# How does a nanobody come to suit the LeuA allosteric domain?

What is the target? It is the allosteric (dimerisation) domain of 2-isopropylmalate synthase LeuA from a Chitinophagaceae bacterium, possibly one domain of a longer protein. LeuA enzymes catalyse an early, committed step in making leucine.

Target sequence: MKNSYLMHIDEQTTQGIPLEDISFLSSFKANLLEELLEEISVVEVTLSNPGSNEVAALIKVGAQSGEYTGYSVAIRWEAAIAKAFESIRYHIDLIANSPVKENIN

What is the starting binder? It is a nanobody of 115 residues, numbered here sequentially along the chain rather than by an antibody scheme.

Starting design: QVQLQESGGGLVQAGGSLRLSCAVSGISLRILDVYWYRQAPGKQRELVAIIDTRSNTPYADSAKGRFTISRDNTKNTVYLQMDNLKPEDTAVYYCNALRGTDTYWGQGTQVTVSS

Co-folded model of the target and the binder:
């Protein structure tokens, strides 16, 4: 509800998942990214059906450092969102902890 | 193999409290994100509270200030403490656990709040 960024939700699944639940889970996951990203301005969440009984989550996060995209498919929408955010976090962690930066003698 | 079992539901007067439990077997609670949902008659199921593997505990607006989610890793159990209950909290409450793309559900426990 009280986010420092704009949340866009595009729910296109046949399940009709409540927007409030998508916003709650997505806001929770996005707020964790503020540990790693400065000035998140927008979070876009798209849920769709790539097959008959699966949910795809496409997450785009706009921050000062650029745009980050995560994508996952799962049977449950909650898992699809969680994994898509996890892939974004993983990529951010890799950039922040580049092996070149950790070359210690 | 993996099972989630809710308990602690029942009938309570408005203003009262209940403590729900979600006992997990077949997998360590330490590697799970756990969600509490509820579903009132005639309504869509809604997410109420989350506890992740790092013990972050966000709440839905309807639960903030009244509900507290917690876990006991030694008992492999997640709790939902519900205080200042209102008739609007009447629902079947479900725990749901996530590990990657794997999800597990309990059978639900009925909470009924009388005025």
């Amino acid at each position: 509800m009280k986010n420092s960024y704009l949340m866009h939700i595009d729910e296109q699944t046949t399940q009709g998942i409540p927007l409030e639940d998508i916003s709650f889970l997505s806001s929770f996951k996005a707020n964790l990214l503020e540990e790693l990203l400065e000035e998140i301005s927008v979070v876009e969440v798209t849920l769709s059906n790539p097959g008959s009984n699966e949910v795809a989550a496409l997450i785009k996060v706009g921050a000062q450092s650029g745009e980050y995209t995560g994508y996952s498919v799962a049977i449950r929408w909650e898992a699809a969102i969680a994994k898509a955010f996890e892939s974004i976090r993983y990529h951010i962690d890799l950039i922040a902890n580049s092996p070149v930066k950790e070359n210690i003698n | 193999q993996v099972q989630l079992q809710e308990s602690g539901g029942g009938l309570v007067q408005a203003g009262g409290s209940l403590r729900l439990s979600c006992a997990v077997s077949g997998i360590s609670l330490r590697i799970l994100d756990v969600y509490w949902y509820r579903q009132a008659p005639g309504k869509q199921r809604e997410l109420v509270a989350i506890i992740d593997t790092r013990s972050n505990t966000p709440y839905a607006d309807s639960a903030k200030g009244r509900f507290t989610i917690s876990r006991d890793n030694t008992k492999n159990t997640v709790y939902l403490q519900m205080d200042n209950l209102k008739p609007e909290d009447t629902a079947v409450y479900y725990c749901n656990a996530l590990r990657g793309t794997d999800t597990y559900w309990g059978q639900g426990t009925q909470v009924t709040v009388s005025s």

Are these results measured? No: every complex here is a computer model, and every verdict on binding is a prediction drawn from such models.

How does the starting design sit? Its second binding loop, CDR2, lies over a target helix, where binder Ile50, Asp52, Asn56 and Pro58 meet target Phe28, with Ile50 and Pro58 also reaching Phe24. In CDR1, Asp33 forms a salt bridge with target Lys29, and Tyr35 rests on Leu25. CDR3 covers a second patch: Leu98 lies against Glu78 and Ala79, Thr101 against Ala74, and Thr103 against Arg76. The framework helps too. Tyr37 hydrogen-bonds to Glu78, the side chain of Gln44 to the backbone of Gly16, and the backbone of Leu47 to Asp21.

Each candidate below changes one or two residues of the template, the best design so far. Which would you carry forward?

## 1. Tyr35Leu + Tyr59Phe

Tyr35, in CDR1, rests on target Leu25. Tyr59, at the end of CDR2, makes only light contact with Phe24. The first substitution removes an aromatic ring, the second just a hydroxyl group. Would one anticipate this candidate to bind the target less well than the template?

Yes, the prediction is for weaker binding, and the starting design remains the template. The model does not settle on a trustworthy arrangement for either new side chain. One plausible reason is that leucine offers Leu25 less surface than the broad tyrosine ring, though the two changes are not separated.

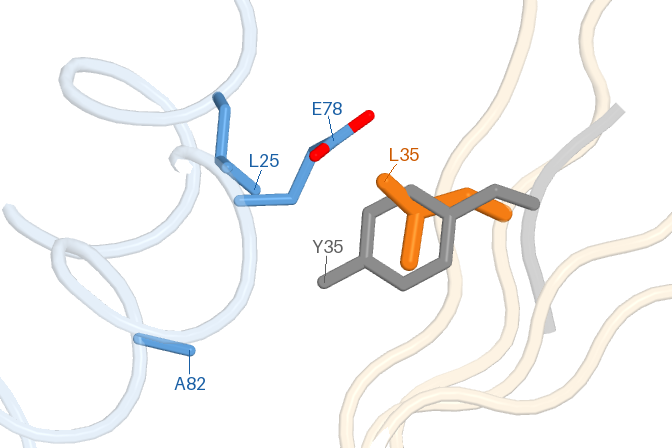
Close-up of Tyr35Leu with target residues Leu25, Glu78 and Ala82; the old side chain is gray, the new one orange and the target blue. Only one of the repeated predictions is pictured each time, with dashes for its possible hydrogen bonds; the discussion ignores those that don't recur across predictions.

## 2. Pro58Gly + Thr103Glu

Pro58, in CDR2, covers target Phe24 and Phe28. Thr103, in CDR3, lies against Arg76. One substitution strips away a side chain; the other adds a negative charge beside a positive one. Up, down, or flat: what happens to binding?

Flat, by prediction, so the template stays as it is. Gly58 now only grazes the two phenylalanines, while Ile50 gains contact with Leu25 and Asn56 with Leu32. Glu103 forms a salt bridge with Arg76. Gains and losses may offset each other, but the pair cannot show which change does what.

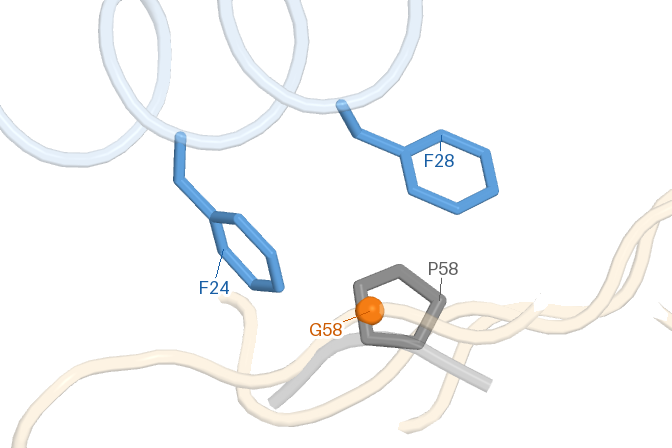
Close-up of Pro58Gly with target residues Phe24 and Phe28.

## 3. Asp52Leu + Asn56Leu

Asp52 and Asn56 are both in CDR2, and both lie against target Phe28. This candidate makes both greasy. Relative to the template, would it be expected to raise or lower binding?

Lower it, most likely, and by a large margin; the template is unchanged. Neither leucine has a dependable modelled position. Leucine beside phenylalanine is ordinarily a comfortable pairing, so the contacts alone do not explain the size of this predicted loss.

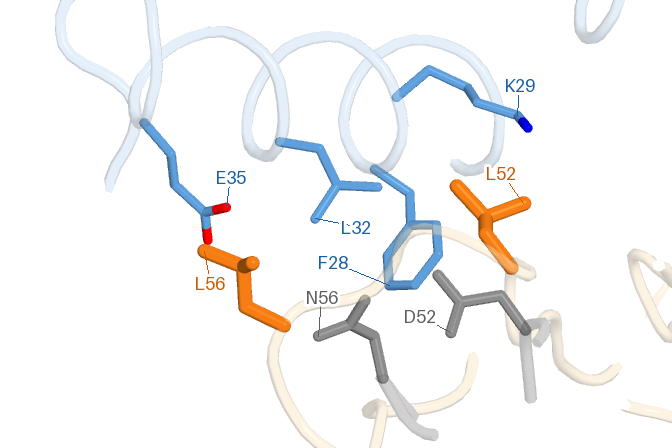
Close-up of Asp52Leu and Asn56Leu with target residues Phe28, Lys29, Leu32 and Glu35.

## 4. Asn56Gly + Leu98Ile

Asn56 again starts out against Phe28, and glycine would leave it no side chain at all. Leu98, in CDR3, touches target Glu78 and Ala79; isoleucine is equally greasy but branches differently. True or false: this candidate would cost the binder some of its binding?

True: a large loss is predicted, and the template stands. The new contacts cannot be read with any confidence. Glycine gives up whatever the asparagine side chain contributes at Phe28, which may account for part of the drop, but the share due to Leu98Ile is unknown.

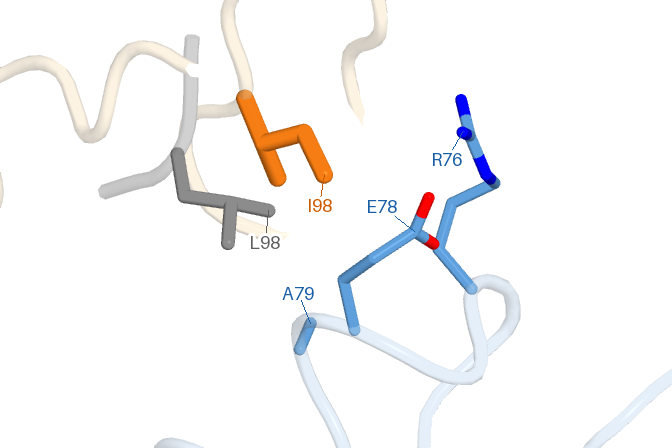
Close-up of Leu98Ile with target residues Arg76, Glu78 and Ala79.

## 5. Ile50Leu + Thr103Ile

Ile50 sits in CDR2 against target Phe24 and Phe28, and leucine would keep both its size and its greasiness. Thr103 lies against Arg76 in CDR3, where isoleucine would replace a polar group with a purely hydrophobic one. Is this candidate better, worse, or the same as the template for binding the target?

Much worse, the models suggest, so nothing carries forward. No reliable placement emerges for either residue. A hydrophobic side chain is a poorer partner for charged Arg76, which may contribute, yet these mild-looking changes do not obviously explain so large a fall.

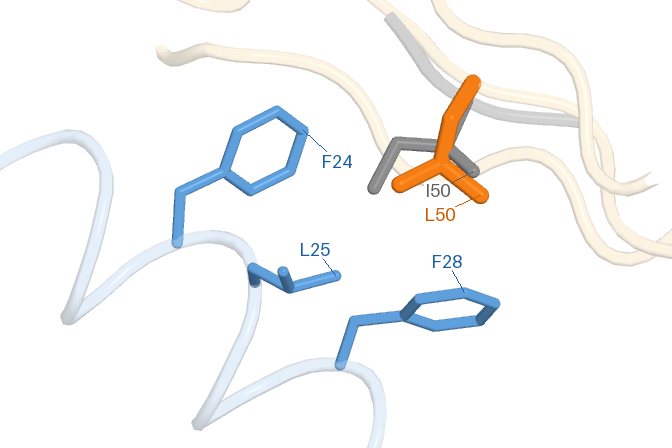
Close-up of Ile50Leu, laid onto the earlier design's pose, with target residues Phe24, Leu25 and Phe28.

## 6. Asn56Phe

Here a single substitution stands alone. Asn56 touches target Phe28, and phenylalanine would put a large aromatic ring in its place. Can one order this candidate without worrying about losing binding?

No, binding likely drops, and steeply; the template keeps its asparagine. Because nothing else changes, the predicted loss belongs to this substitution. The model cannot place the new ring with confidence, but its bulk may be more than the space beside Phe28 allows.

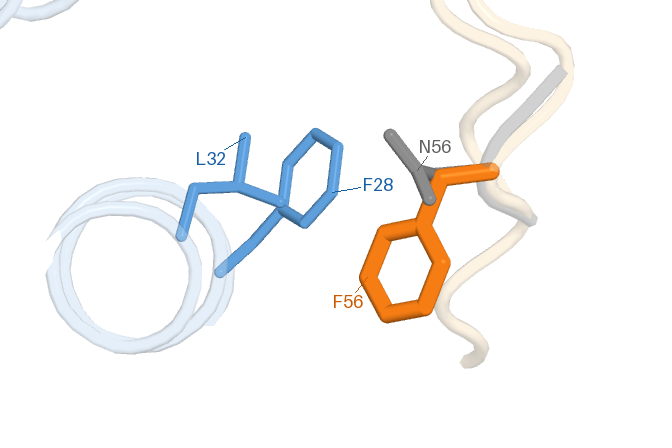
Close-up of Asn56Phe, laid onto the earlier design's pose, with target residues Phe28 and Leu32.

## 7. Asn56Gln + Thr101Trp

Glutamine keeps the amide of Asn56 but makes the side chain longer. Thr101, in CDR3, rests on target Ala74, and tryptophan would be far larger. Is this candidate predicted to bind less well than the template?

Yes, the prediction is for much weaker binding, and the template does not change. Neither replacement settles into a believable position. Tryptophan may simply be too big for a spot that threonine fills, although the longer side chain at 56 could be equally to blame.

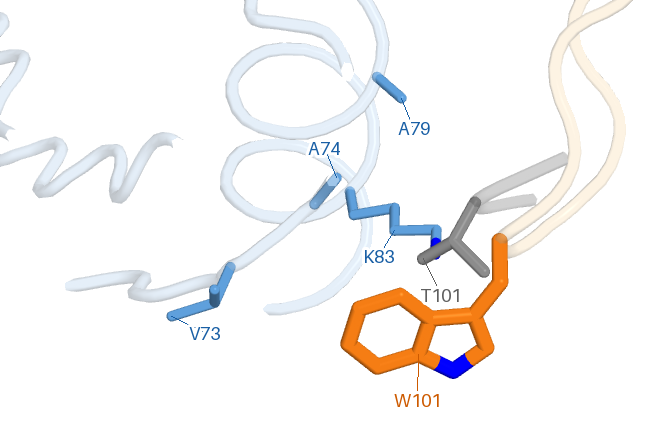
Close-up of Thr101Trp with target residues Val73, Ala74, Ala79 and Lys83.

## 8. Asp33His + Leu98Pro

Asp33, in CDR1, holds target Lys29 through a salt bridge, and histidine would remove its negative charge. Leu98 touches Glu78 and Ala79 from CDR3, and proline would make the backbone there more rigid. Up, down, or flat after these two substitutions?

Down, and far down, in the prediction; the template is kept. The modelled contacts are too uncertain to interpret. Losing the charge that faces Lys29 is a likely contributor, but the proline changes the binder at the same time.

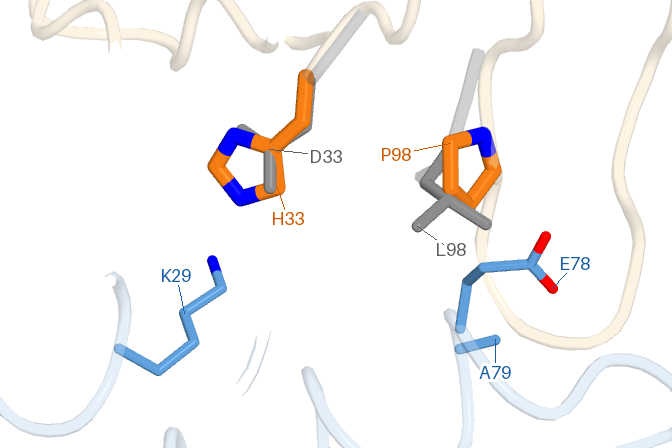
Close-up of Leu98Pro and Asp33His, laid onto the earlier design's pose, with target residues Lys29, Glu78 and Ala79.

## 9. Pro58Gly + Thr101Asp

Pro58Gly returns, again taking a side chain away from Phe24 and Phe28. Its partner is now Thr101Asp, which puts a negative charge where threonine rests on Ala74. Would this candidate be expected to raise or lower binding relative to the template?

Raise it, most likely, and by a large margin. Both substitutions carry forward into a new template. Asp101 forms a salt bridge with target Lys83, while Ile50 reaches Leu25 and Asn56 reaches Leu32, as they did when Pro58Gly appeared before. That earlier pair was flat, so the new charge pairing is a reasonable suspect for the gain, though not an isolated one.

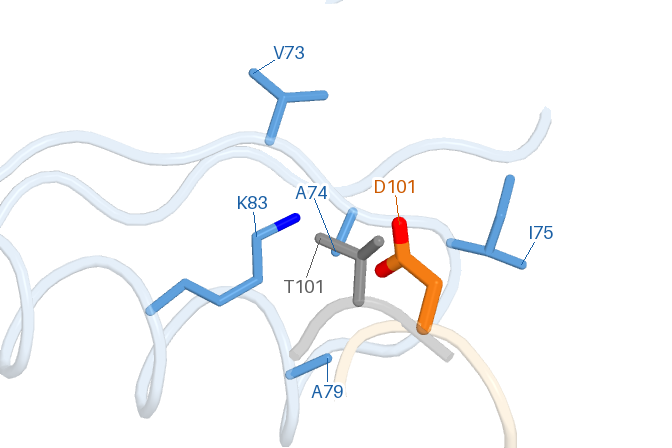
Close-up of Thr101Asp with target residues Val73, Ala74, Ile75, Ala79 and Lys83.

## 10. Asp33Tyr + Thr103Asp

In the new template, Asp33 still pairs with Lys29 and Thr103 still lies against Arg76. Tyrosine would swap charge for an aromatic ring at 33, while aspartate would add charge at 103. True or false: this candidate would cost the binder some of its binding?

True, some binding is predicted to be lost, and the template holds. Tyr33 hydrogen-bonds to target Glu86 instead of pairing with Lys29, and Asp103 gains a salt bridge with Arg76. The likeliest weakness is the missing negative charge opposite Lys29, which the new contacts do not appear to repay.

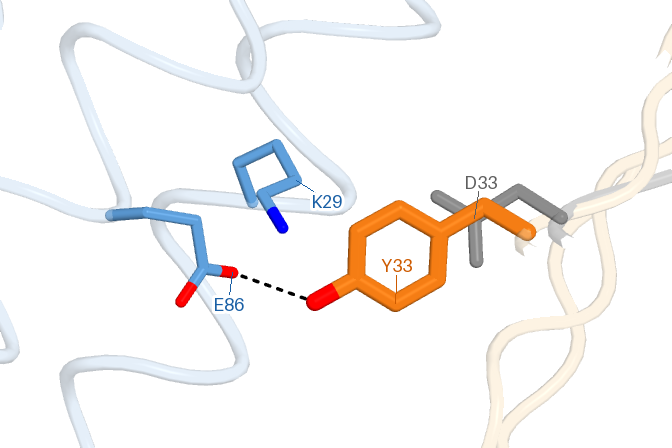
Close-up of Asp33Tyr with target residues Lys29 and Glu86.

## 11. Asp52Lys + Asn56Asp

Asp52 rests on Phe28, and Asn56 now touches both Phe28 and Leu32. This candidate reverses the charge at 52 and introduces a negative one at 56. Is it better, worse, or the same as the template for binding the target?

Much worse, according to the prediction, so neither substitution is kept. The models give no clear picture of the altered loop. A full charge at 56, facing greasy Phe28 and Leu32, is a plausible burden, but the lysine could matter just as much.

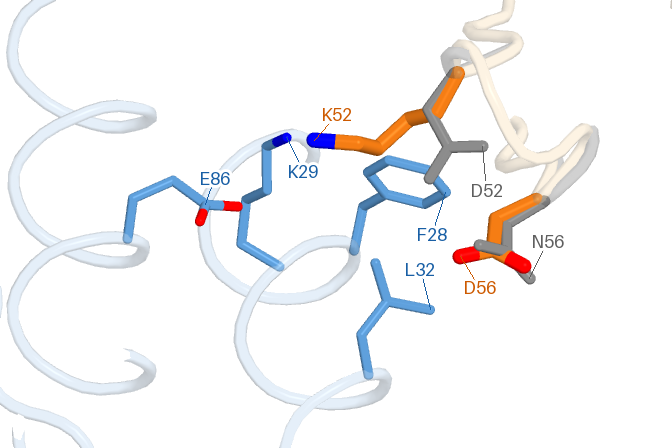
Close-up of Asp52Lys and Asn56Asp, laid onto the earlier design's pose, with target residues Phe28, Lys29, Leu32 and Glu86.

## 12. Asp33Glu + Arg99Leu

Glutamate keeps the negative charge of Asp33 on a longer side chain, still facing Lys29. Arg99, in CDR3, has no steady contact with the target, and leucine would remove its positive charge. Can one order this candidate without worrying about losing binding?

Yes, binding should improve, and both substitutions join the template. Glu33 retains the salt bridge with Lys29, and Leu99, like the arginine before it, has no steady partner. The longer reach of glutamate may help, but the contacts barely change and do not reveal which substitution matters.

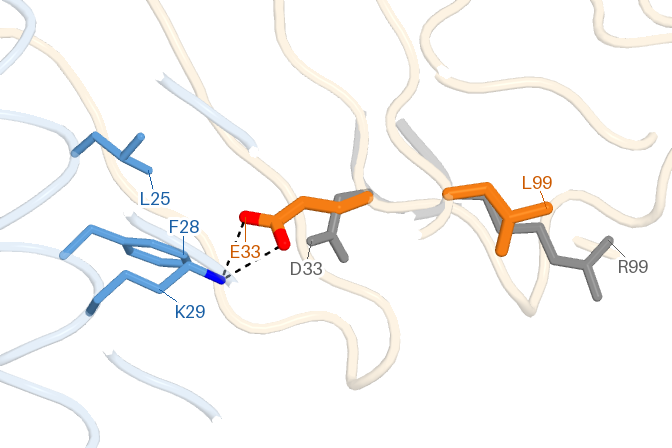
Close-up of Asp33Glu and Arg99Leu with target residues Leu25, Phe28 and Lys29.

## 13. Asn96Phe

Asn96, near the start of CDR3, only brushes target Arg76 and Glu78. Phenylalanine would replace this small polar side chain with a broad aromatic one, and nothing else changes. Would one anticipate this candidate to bind the target less well than the template?

No; one would anticipate better binding, and Phe96 enters the template. It lies firmly against Glu78, while the framework residue Trp105 gives up its contact with Arg76. The larger surface of the ring probably outweighs that loss. Here the predicted gain belongs to one substitution.

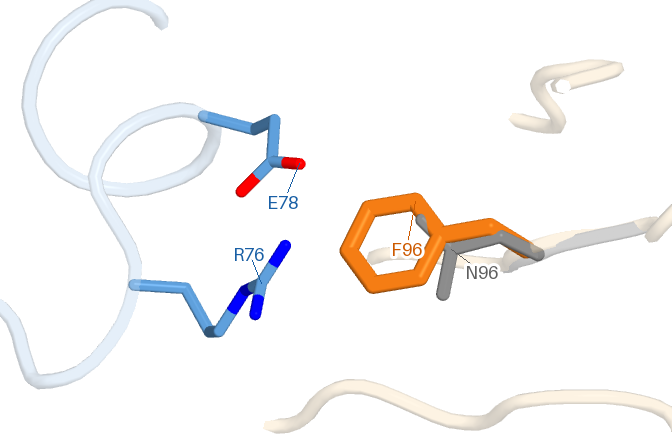
Close-up of Asn96Phe with target residues Arg76 and Glu78.

## 14. Ile50Pro + Gly58Arg

Ile50 touches target Phe24, Leu25 and Phe28, and proline would be smaller and more rigid. Gly58 only grazes Phe24 and Phe28, and arginine would fill that space with a long, charged side chain. Up, down, or flat for binding?

Down, with a large predicted loss; the template is unchanged. Arg58 does cover both phenylalanines and hydrogen-bonds to Ser27, and Tyr37 gains packing on Glu78. But Pro50 loses Leu25, Tyr35 leaves Glu78, and Leu47 no longer packs against Asp21. The smaller proline may weaken the greasy contact, though the arginine cannot be cleared.

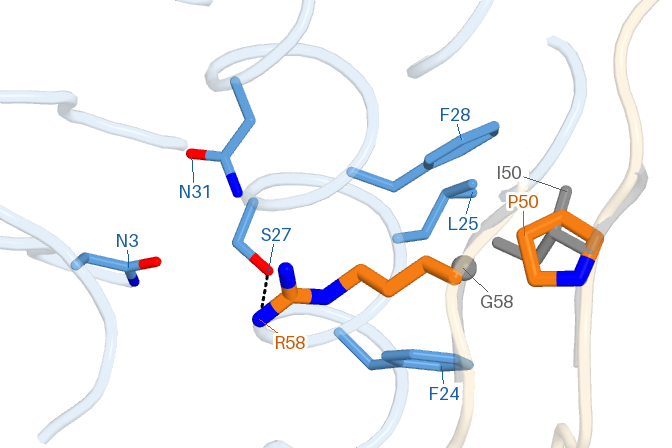
Close-up of Gly58Arg and Ile50Pro with target residues Asn3, Phe24, Leu25, Ser27, Phe28 and Asn31.

## 15. Phe96Tyr + Leu98Pro

Phe96 lies against Glu78, and tyrosine would add a hydroxyl group to the ring. Leu98 now touches Ala79, and proline is tried there again. Relative to the template, would this candidate be expected to raise or lower binding?

Lower it, most likely, so the template keeps Phe96 and Leu98. Tyr96 hydrogen-bonds to Arg76 and Glu78, and Pro98 still touches Ala79. However, Asp101 loses its salt bridge with Lys83, and that lost charge pairing may outweigh the new hydrogen bonds.

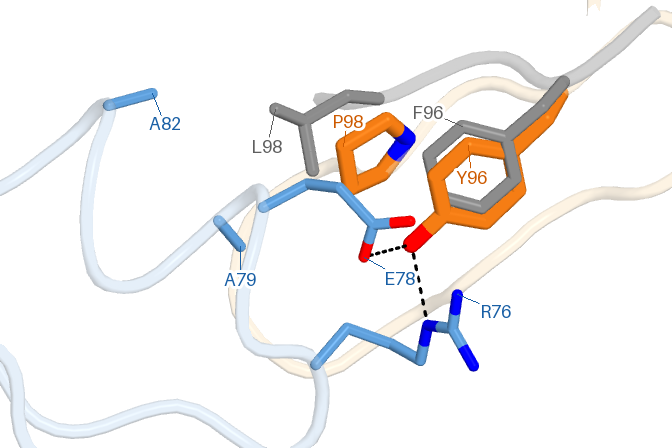
Close-up of Phe96Tyr and Leu98Pro with target residues Arg76, Glu78, Ala79 and Ala82.

## 16. Glu33Asp + Asp52Leu

Glu33 pairs with target Lys29, and aspartate would shorten it again. Asp52 rests on Phe28, and leucine would replace its charge with a greasy side chain. True or false: this candidate would cost the binder some of its binding?

True, binding is predicted to fall, and the template stays put. Asp33 now scarcely meets Lys29, while Leu52 still lies against Phe28. The weakened charge pairing is the likelier cause, though losing the charge at 52 may also count.

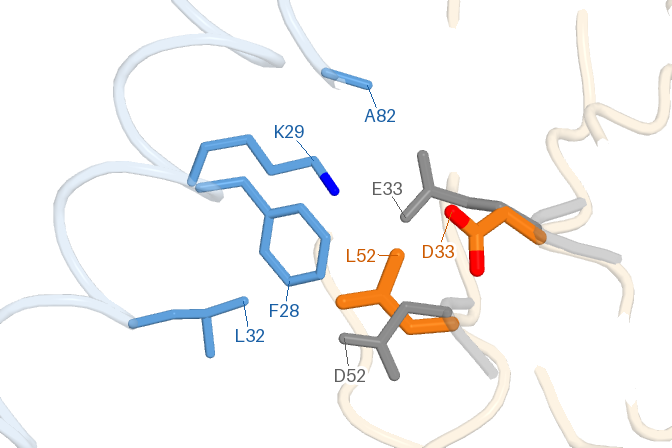
Close-up of Asp52Leu and Glu33Asp with target residues Phe28, Lys29, Leu32 and Ala82.

## 17. Asp52Asn + Gly58Ser

Asparagine would keep Asp52 polar and similar in size while removing its charge. Serine would give Gly58 a small side chain near Phe24 and Phe28. Is this candidate better, worse, or the same as the template?

About the same, by prediction, so the template is retained. Asn52 still rests on Phe28, and Ser58 makes fuller contact with both phenylalanines. These are gentle changes in size and polarity, which fits a flat result, although small opposing effects could be hidden.

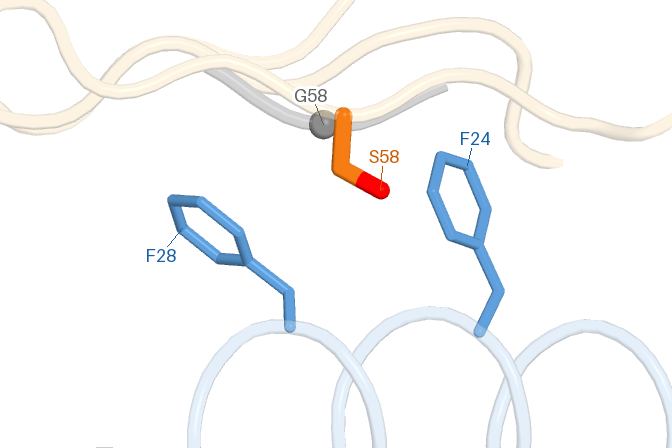
Close-up of Gly58Ser with target residues Phe24 and Phe28.

## Which design stands at the end?

The best design is the template that first includes Phe96. It differs from the start by Asp33Glu, Pro58Gly, Asn96Phe, Arg99Leu and Thr101Asp, and its predicted binding is far better than that of the starting design.

Final design: QVQLQESGGGLVQAGGSLRLSCAVSGISLRILEVYWYRQAPGKQRELVAIIDTRSNTGYADSAKGRFTISRDNTKNTVYLQMDNLKPEDTAVYYCFALLGDDTYWGQGTQVTVSS

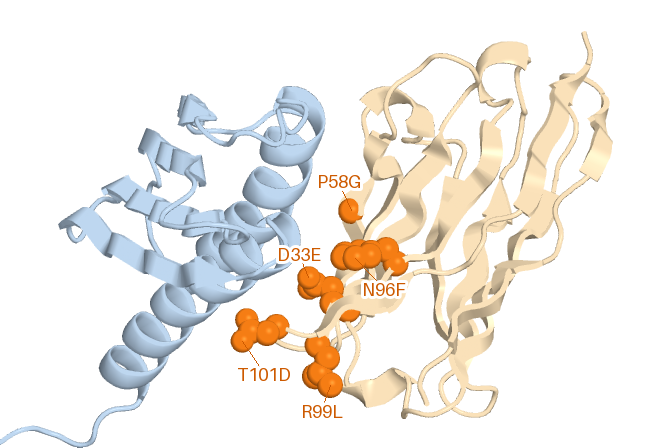
The whole final complex, with the target pale blue, the binder pale orange, and the side chains that differ from the start shown as orange spheres.

## What does this target want from a binder?

Where does charge help? The predictions favor negative side chains opposite the target's lysines. At binder position 33, glutamate facing Lys29 looks best, while histidine and tyrosine appear only in losing pairs. At 101, aspartate facing Lys83 belongs to the pair with the largest gain, whereas tryptophan falls in a losing one. Charge is no universal remedy: acids at 103 do pair with Arg76, yet neither candidate carrying one improves on its template.

What suits the helix around Phe24 and Phe28? Isoleucine at 50 is favored, since leucine and proline both sit in strongly losing pairs. Asparagine at 56 seems hardest to replace: glycine, leucine, phenylalanine, glutamine and aspartate all accompany large predicted losses, and phenylalanine does so alone. At 52, a compact polar residue looks safe, either aspartate or asparagine, while leucine and lysine appear only in losing pairs. Position 58 needs little side chain; glycine serves well and serine seems tolerated, but arginine comes with a large loss.

What suits the patch around Glu78 and Ala79? A phenylalanine at 96 is the clearest single gain. Leucine at 98 is worth keeping, as isoleucine and proline occur only in losing pairs, and so is Tyr35 on Leu25, with its one replacement also in a losing pair. Tyr37, Gln44 and Leu47 supply framework hydrogen bonds, but no substitution tests them.

What should be avoided? The predictions speak against giving up the charge facing Lys29, enlarging position 56, and assuming that any added contact is a gain. Most substitutions came in pairs, so much of this advice describes good company rather than proven causes.